# Shaping a minibinder against a KfrB domain-containing protein

Our target is a KfrB domain-containing protein from Betaproteobacteria, possibly just one domain of it. Its site combines a helix, a little strand and several loops, offering hydrophobic side chains, charged groups and exposed backbone.

The target sequence: MNENTFNEVASHTRLSAKQLEAAKLVLVDGKRPGEAAEIVGTIVQQVSRTTKKLLEVESELQAAGKLQSTQHHALEKAWDASYTLAVQQAREKCGEGCLVSVAEPNRQYVGEVVTKSDMHIVQSVGRDQLVIHETAKLERVPSLGAVIDVRYGQDMRRPAHVQEREKVNRRGSISR

The starting binder, 76 residues long: SEEEAKKLYKRLKRFEEKVDVEKYLSPKFLDLFDFAISALKDGAYGDNIIEFAKKIYNYLLENVGEDDPELAKLLQ

Computed backbone of the complex, before any changes:
């Protein structure tokens, strides 16, 4: 078990710092339970029970797809963080009354990009109406503040078509 | 770039052929993996798709490298 996985598994337990120190010496550092027990000042039976509990919790989390540090979940966690950040920032700009919807197949969305995160953009598509898009599903990622026209195909198997519209402003001028 | 996209497509296809990618990818990211491969194959790509495909490639390379370092070196 690597140190990052150990710390994540430990965070799902109510084990004491002393119990976790002893278990880390075994599961991360590869020491024998008897050695770990001596180092932290406890009995070997407690160390063995603690390491078994952590391995059981690791197995349960892995089977449920909930271990971030096992790299199976690193992308999922990054995606969730990106989603949460984009929505939070959009609601700060728009207010709590704004409805945030996910993009749907066979739909067209027109409006300004109000927030961007690592894997998402949020587009204002009407009064108090926001749509969140996955950037991986777009033909290209538009600039923050751009007015865009996004069109999804019937089954969303192809990148959505994205057209940026130049903001109509004074003659010959294109805003940032 | 087109060269970067072609190189990345080849690398992802080698992972698909040599590795049980379902072992490493959740259903959501397996769908996104397939989406990225299809987009790169069909030339329907921009920098965002290339960047996303690189994230999946690096993720797979790291995970396979923990299980089978020699296979990861071959797929690199």
């Amino acid at each position: 078990m690597n140190e990052n996985t150990f710390n994540e598994v430990a965070s799902h337990t109510r084990l004491s710092a002393k119990q976790l120190e002893a278990a880390k010496l075994v599961l991360v550092d590869g020491k024998r339970p008897g050695e770990a027990a001596e180092i932290v000042g406890t009995i070997v039976q407690q160390v063995s029970r603690t390491t078994k509990k952590l391995l059981e919790v690791e197995s349960e989390l892995q089977a449920a797809g909930k271990l971030q540090s096992t790299q199976h979940h690193a992308l999922e966690k990054a995606w969730d963080a990106s989603y949460t950040l984009a929505v939070q920032q959009a609601r700060e700009k728009c207010g709590e009354g704004c409805l945030v919807s996910v993009a749907e197949p066979n739909r067209q969305y027109v409006g300004e990009v109000v927030t961007k995160s690592d894997m998402h953009i949020v587009q204002s598509v009407g009064r108090d109406q926001l749509v969140i898009h996955e950037t991986a599903k777009l033909e290209r990622v538009p600039s923050l503040g751009a007015v865009i026209d996004v069109r999804y195909g019937q089954d969303m198997r192809r990148p959505a078509h994205v057209q940026e519209r130049e903001k109509v402003n004074r003659r010959g001028s294109i805003s940032r | 770039s087109e060269e970067e996209a072609k190189k990345l497509y080849k690398r992802l296809k080698r992972f698909e052929e040599k590795v049980d990618v379902e072992k490493y990818l959740s259903p959501k990211f397996l769908d996104l993996f397939d989406f990225a491969i299809s987009a790169l194959k069909d030339g329907a790509y921009g920098d965002n798709i290339i960047e996303f495909a690189k994230k999946i490639y690096n993720y797979l390379l790291e995970n396979v490298g923990e299980d089978d370092p020699e296979l990861a070196k071959l797929l690199q």

Every structure and binding outcome you will meet was predicted, with no affinity measurement behind it.

At the start, the binder's second and third helices lay against the target's helix around L75 and its loops around A136 and P159. Each candidate was made from the working design, the best so far, and compared with it. Substitutions always refer to the binder.

## F29M/N48Y

The first candidate, F29M/N48Y, was predicted to bind far more weakly. In the binder's second helix, F29 had rested against the target's L75, E76 and W79. In the third, N48 had hydrogen-bonded to the backbone of the target's T135 and L138. Tyrosine may have been too bulky there, but the candidate could not be placed reliably, and we cannot apportion blame between the substitutions.

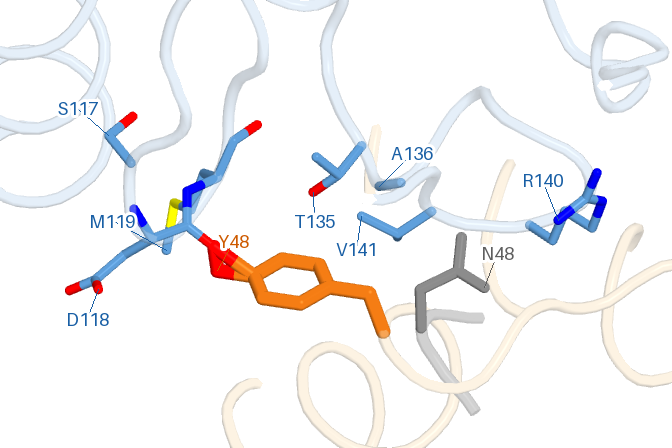
N48Y near the target's T135, A136, R140 and V141, with the old side chain gray, the new one orange and target residues blue. Here and below, any dashes link polar atoms that lie close in one sampled model; a bond that most other predictions lack is treated as absent in the text.

## Y59E

With Y59E, in the third helix, predicted affinity rose sharply. Tyrosine had hydrogen-bonded to the backbone of the target's Q71 and H72. Glutamate bonded instead to the backbone of A74 and L75, while still touching L75. A carboxylate suits the exposed amide groups at the start of a helix, which may explain the gain.

Nearby, the binder's K55 reached the target's L75, and the binder's N63 gained a hydrogen bond to the target's H72 as K23 lost one. Y59E entered the working design.

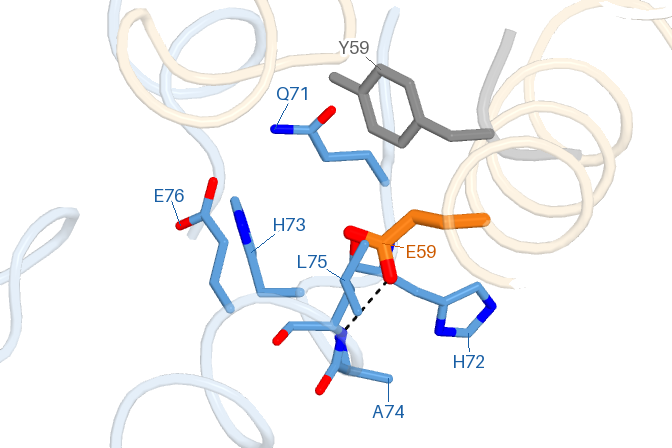
Y59E beside the target's stretch from Q71 to E76.

## K55L

K55L, also in the third helix, was expected to reduce affinity. Lysine and leucine both touched the target's L75, so the contacts did not explain the loss. A more hydrophobic side chain brought no predicted reward, and lysine stayed.

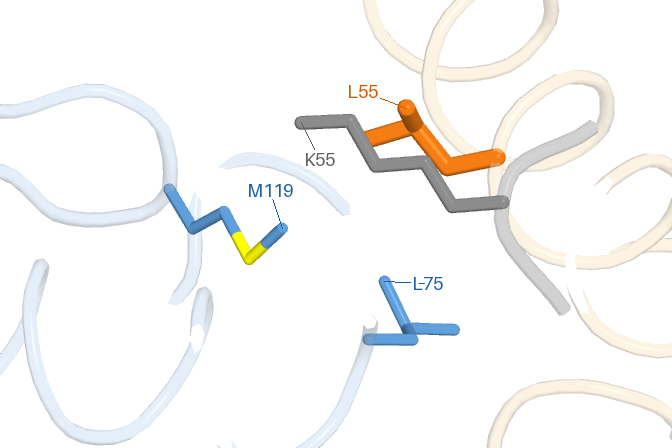
K55L with the target's L75 and M119.

## G46S

The loop substitution G46S was predicted to weaken binding. Glycine had only grazed the target's E139, whereas serine hydrogen-bonded to its backbone. Perhaps the loop needed a conformation that glycine adopts more easily, and the new bond could not repay that cost.

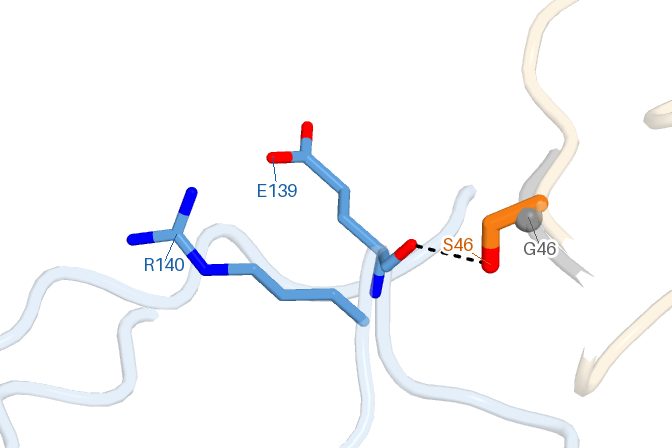
G46S next to the target's E139 and R140.

## K55E

Predicted affinity fell with K55E. Glutamate kept lysine's contact with the target's L75, leaving no lost interaction to point to. The charge reversal might have mattered, but uncharged leucine had also fared worse, so repulsion could not be the whole story.

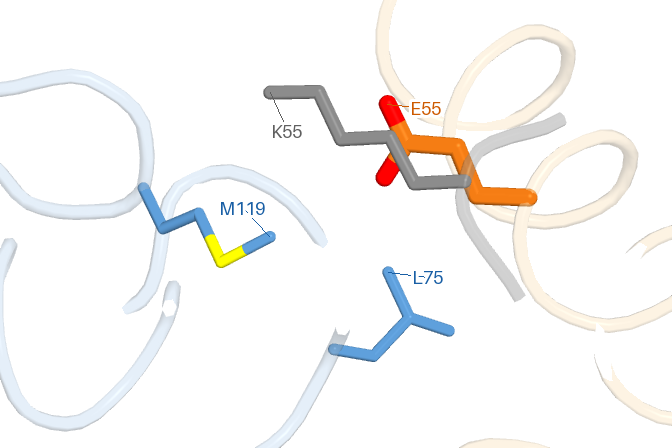
K55E alongside the target's L75 and M119.

## Y24L

The Y24L candidate was predicted to bind more weakly. This loop tyrosine had only brushed the target's Q71, and leucine made no lasting contact. Notice, though, that the binder's L32 also lost touch with the target's K137. The ring may have helped position the neighboring helix.

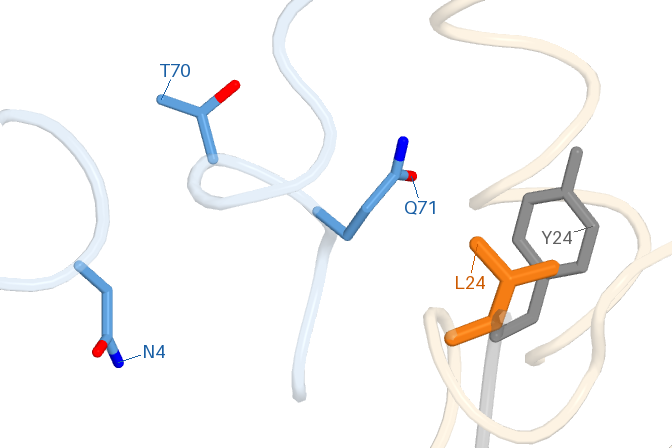
Y24L with the target's N4, T70 and Q71.

## Y24E

Y24E was expected to reduce affinity greatly. Glutamate gave up the light touch on the target's Q71, and the binder shifted. Its F29, L32 and K55 lost their respective contacts with the target's W79, K137 and L75. Some new packing formed, but the binder's D31 came near the target's E134, an unfavorable pairing of negative charges.

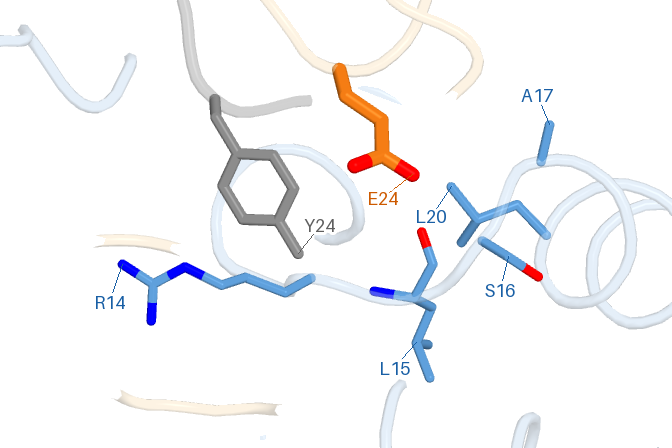
Y24E near the target's R14, L15, S16 and A17, with the old binder laid onto the new pose.

## N48V

Predicted affinity dropped steeply with N48V, and the modelled complex became too uncertain to read. Valine has no side-chain amide to reproduce asparagine's hydrogen bonds to the backbone of the target's T135 and L138. This time position 48 changed alone, suggesting that those bonds anchored the binder.

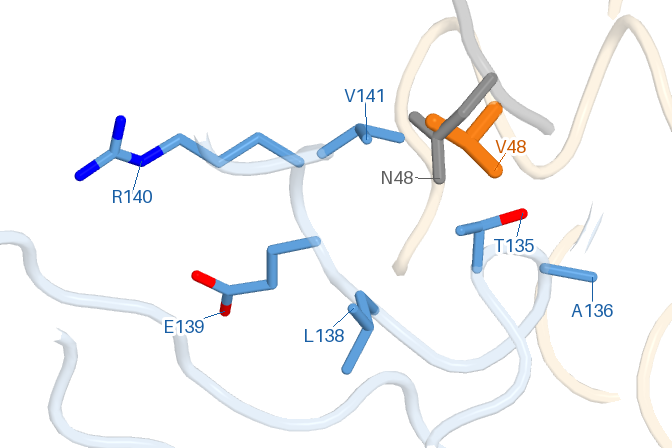
N48V amid the target's T135, A136, L138 and V141.

## Y24K

Y24K was predicted to bind much more weakly. Lysine skimmed the target's H72 instead of Q71, and the binder moved again. Its L32 left the target's K137, while its E59 and N63 lost hydrogen bonds to the backbone of the target's A74 and H72.

Leucine and both charges had now fared worse than tyrosine, each losing that L32 contact. We can infer a supporting role for the ring, and it stayed.

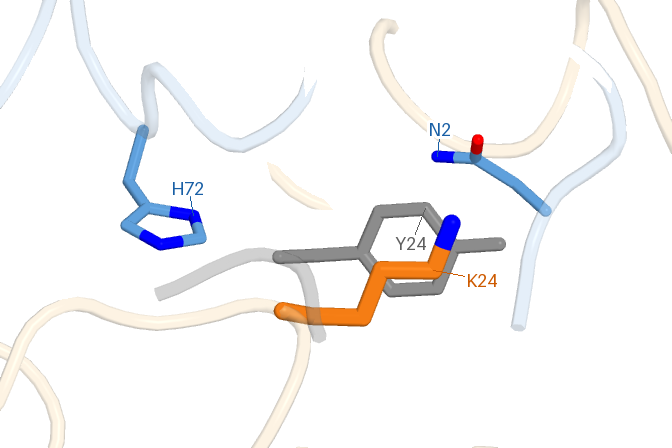
Y24K near the target's N2 and H72, with the old binder superimposed on the new pose.

## F29I

F29I was expected to enhance affinity. Isoleucine kept phenylalanine's contacts with the target's L75 and E76 but gave up W79. Meanwhile, the binder's S26 settled against the target's H73 and E76. The smaller hydrophobic side chain may have let the adjoining loop approach more closely. F29I joined Y59E in the working design.

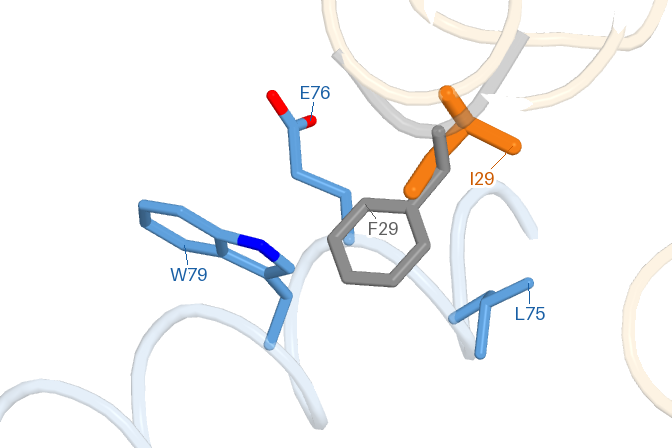
F29I facing the target's L75, E76 and W79.

## K55W

K55W brought a large fall in predicted affinity. Lysine had by now been touching both L75 and M119 on the target, and tryptophan exchanged M119 for A78. Despite new contacts with the target's H72, the binder's N48 lost its backbone hydrogen bond to L138, and the binder's D31 approached the like-charged E134. The bulky ring plausibly disturbed the fit well beyond its own position.

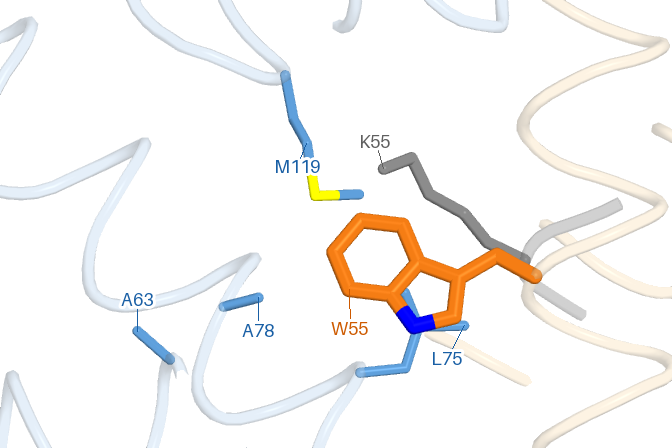
K55W among the target's A63, L75, A78 and M119.

## D34S/D42W

The pair D34S/D42W, in the second helix, was predicted to bind more weakly. Neither aspartate had held a persistent contact in this comparison. Serine just reached the target's R157, and tryptophan found no stable partner. Removing negative charge near the target's arginines may have hurt, though neither substitution was tested alone.

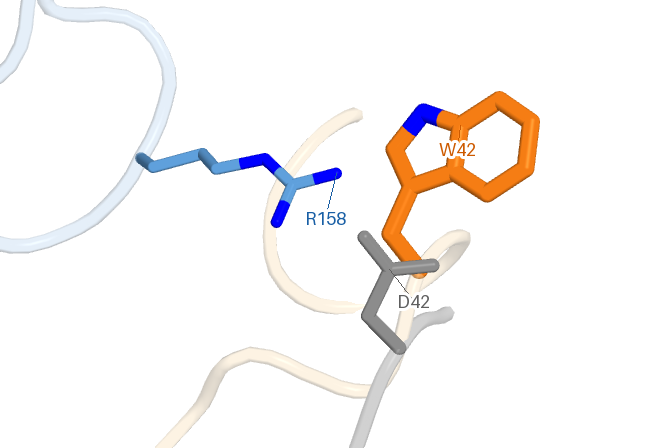
D42W with the target's R158.

## A44Y/E66I

Predicted affinity rose with A44Y/E66I. In the binder's loop, alanine had touched the target's P159, and tyrosine extended that contact to E139. In the third helix, glutamate had hovered at the edge of the target's Q71 and H72, whereas isoleucine nestled against Q71. Either could have helped by burying more surface, so the credit belonged to the pair. Both were carried into the working design.

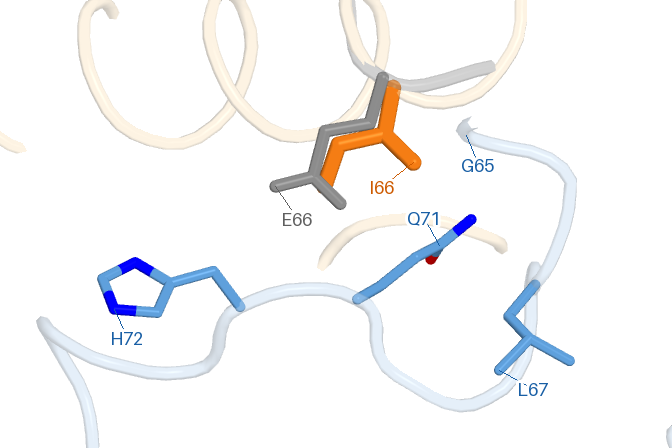
E66I near the target's G65, L67, Q71 and H72, with the old binder overlaid on the new pose.

## G65A

G65A left predicted affinity essentially unchanged. Neither glycine nor alanine at this third-helix position engaged the target consistently, although the binder's K55 lost contact with the target's M119. Alanine generally favors helices, but no advantage appeared, and glycine remained.

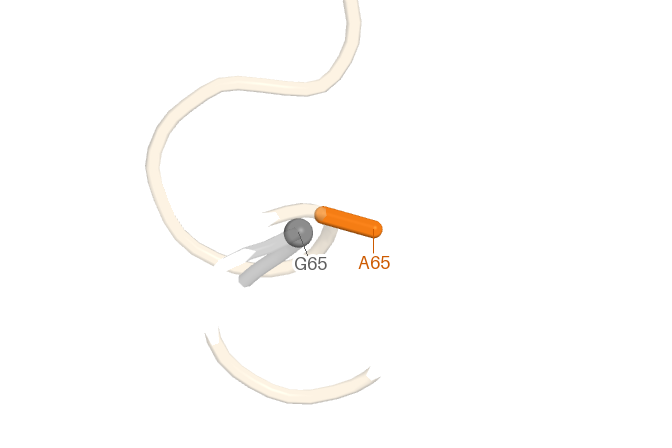
G65A, with no target residue close enough to be drawn.

## F52Q

The F52Q candidate was predicted to bind about as tightly as the working design. In the third helix, phenylalanine had spanned the target's L75, M119 and A136, while glutamine touched only A136.

Elsewhere, the binder's D31 gained a salt bridge to the target's K137, though it also neared E134, and the binder's S38 hydrogen-bonded to the backbone of the target's R157. The binder's S26 and K55 lost their links to the target's E76 and M119. Gains and losses may have cancelled, and phenylalanine was kept.

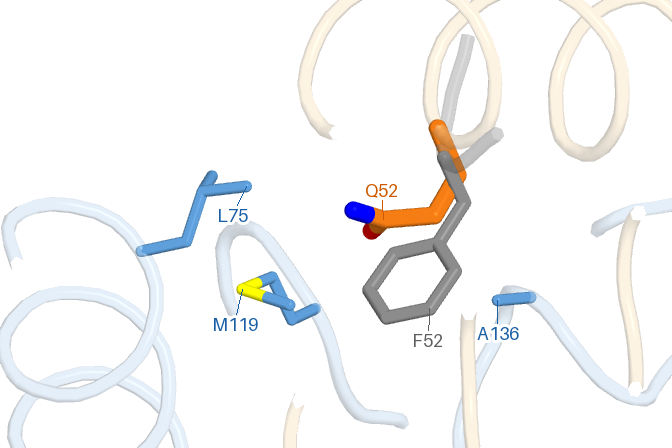
F52Q beside the target's L75, M119 and A136.

## S38D

With S38D, in the second helix, predicted affinity held level. Serine had scarcely met the target's R157, whereas aspartate formed a salt bridge with it. Such a bridge may repay little more than the cost of stripping water from its charges. The substitution was not retained.

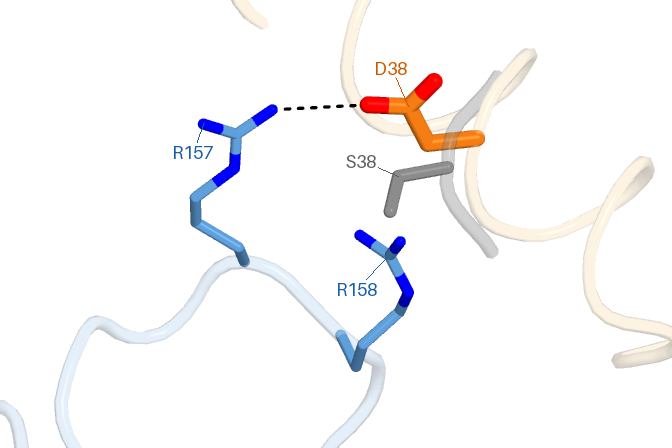
S38D near the target's R157 and R158.

## K55L in the updated design

This time, K55L made no appreciable difference to predicted affinity. Leucine kept lysine's contact with the target's L75 but not with M119. The contacts did not reveal why the earlier penalty had faded, although the surrounding design had changed. Lysine stayed.

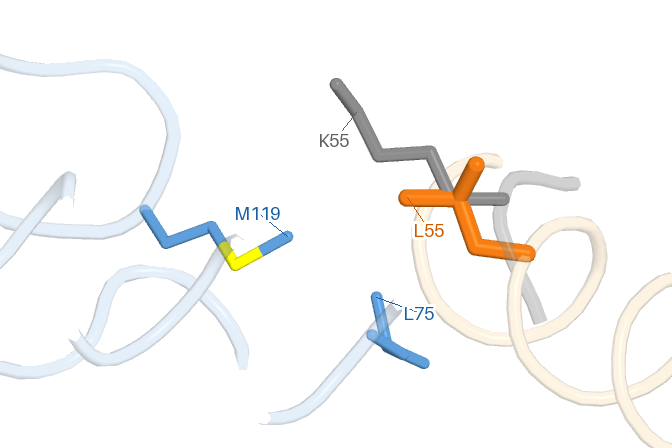
K55L in the updated design, with the target's L75 and M119.

## K28R

K28R was expected neither to enhance nor to reduce affinity noticeably. In the second helix, lysine had lain against the target's W79 and formed a salt bridge with D80. Arginine kept both and added a bridge to E76, while the binder's K55 lost the target's M119. Either long, positive side chain seemed to suit this acidic patch, and lysine remained.

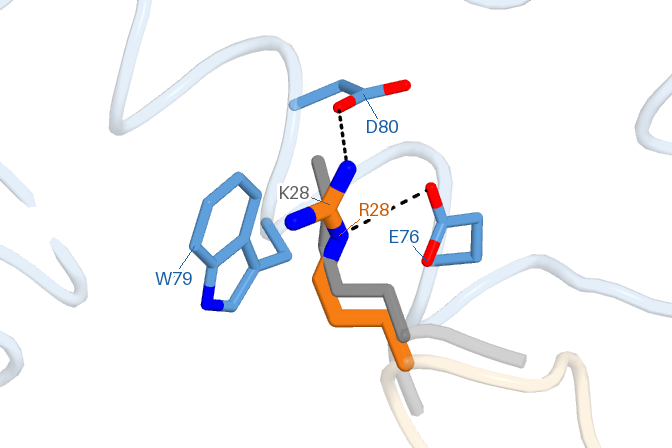
K28R facing the target's E76, W79 and D80.

## What this target wants from a binder

The best design overall carried F29I/A44Y/Y59E/E66I. It was predicted to bind far more tightly than the starting binder, with a confidently modelled interface.

Its sequence: SEEEAKKLYKRLKRFEEKVDVEKYLSPKILDLFDFAISALKDGYYGDNIIEFAKKIYNELLENVGIDDPELAKLLQ

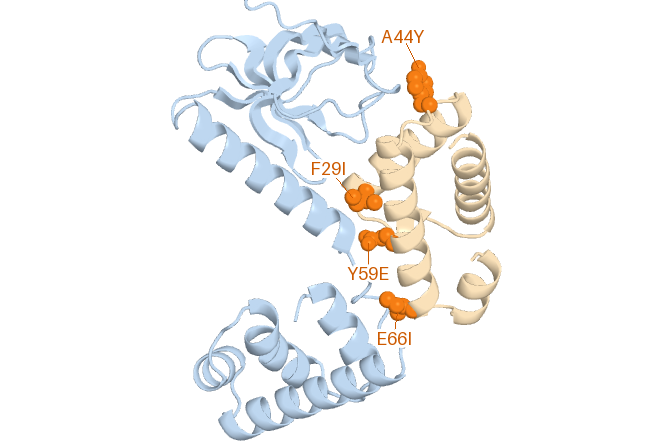
The whole final complex, with the target pale blue, the binder pale orange and the side chains that differ from the start as orange spheres.

Above all, the predictions favored polar side chains matched to exposed target backbone: the binder's N48 at the target's T135 and L138, and its E59 at the start of the helix bearing L75.

Around those anchors, they favored compact, hydrophobic I29 against the target's L75 and E76, and Y44 and I66, as a pair, against its P159 and Q71. The binder's F35, A39 and I49 also covered the target's P159, but were never varied. Lysine or arginine served at binder position 28, and phenylalanine or glutamine at 52, while no replacement improved on K55.

The predictions argued against replacing the binder's N48, Y24 or G46, against tryptophan or glutamate at 55, and against combining D34S with D42W. An added hydrogen bond or salt bridge did not by itself promise tighter predicted binding, and even a residue with little direct contact could matter to how the binder sat.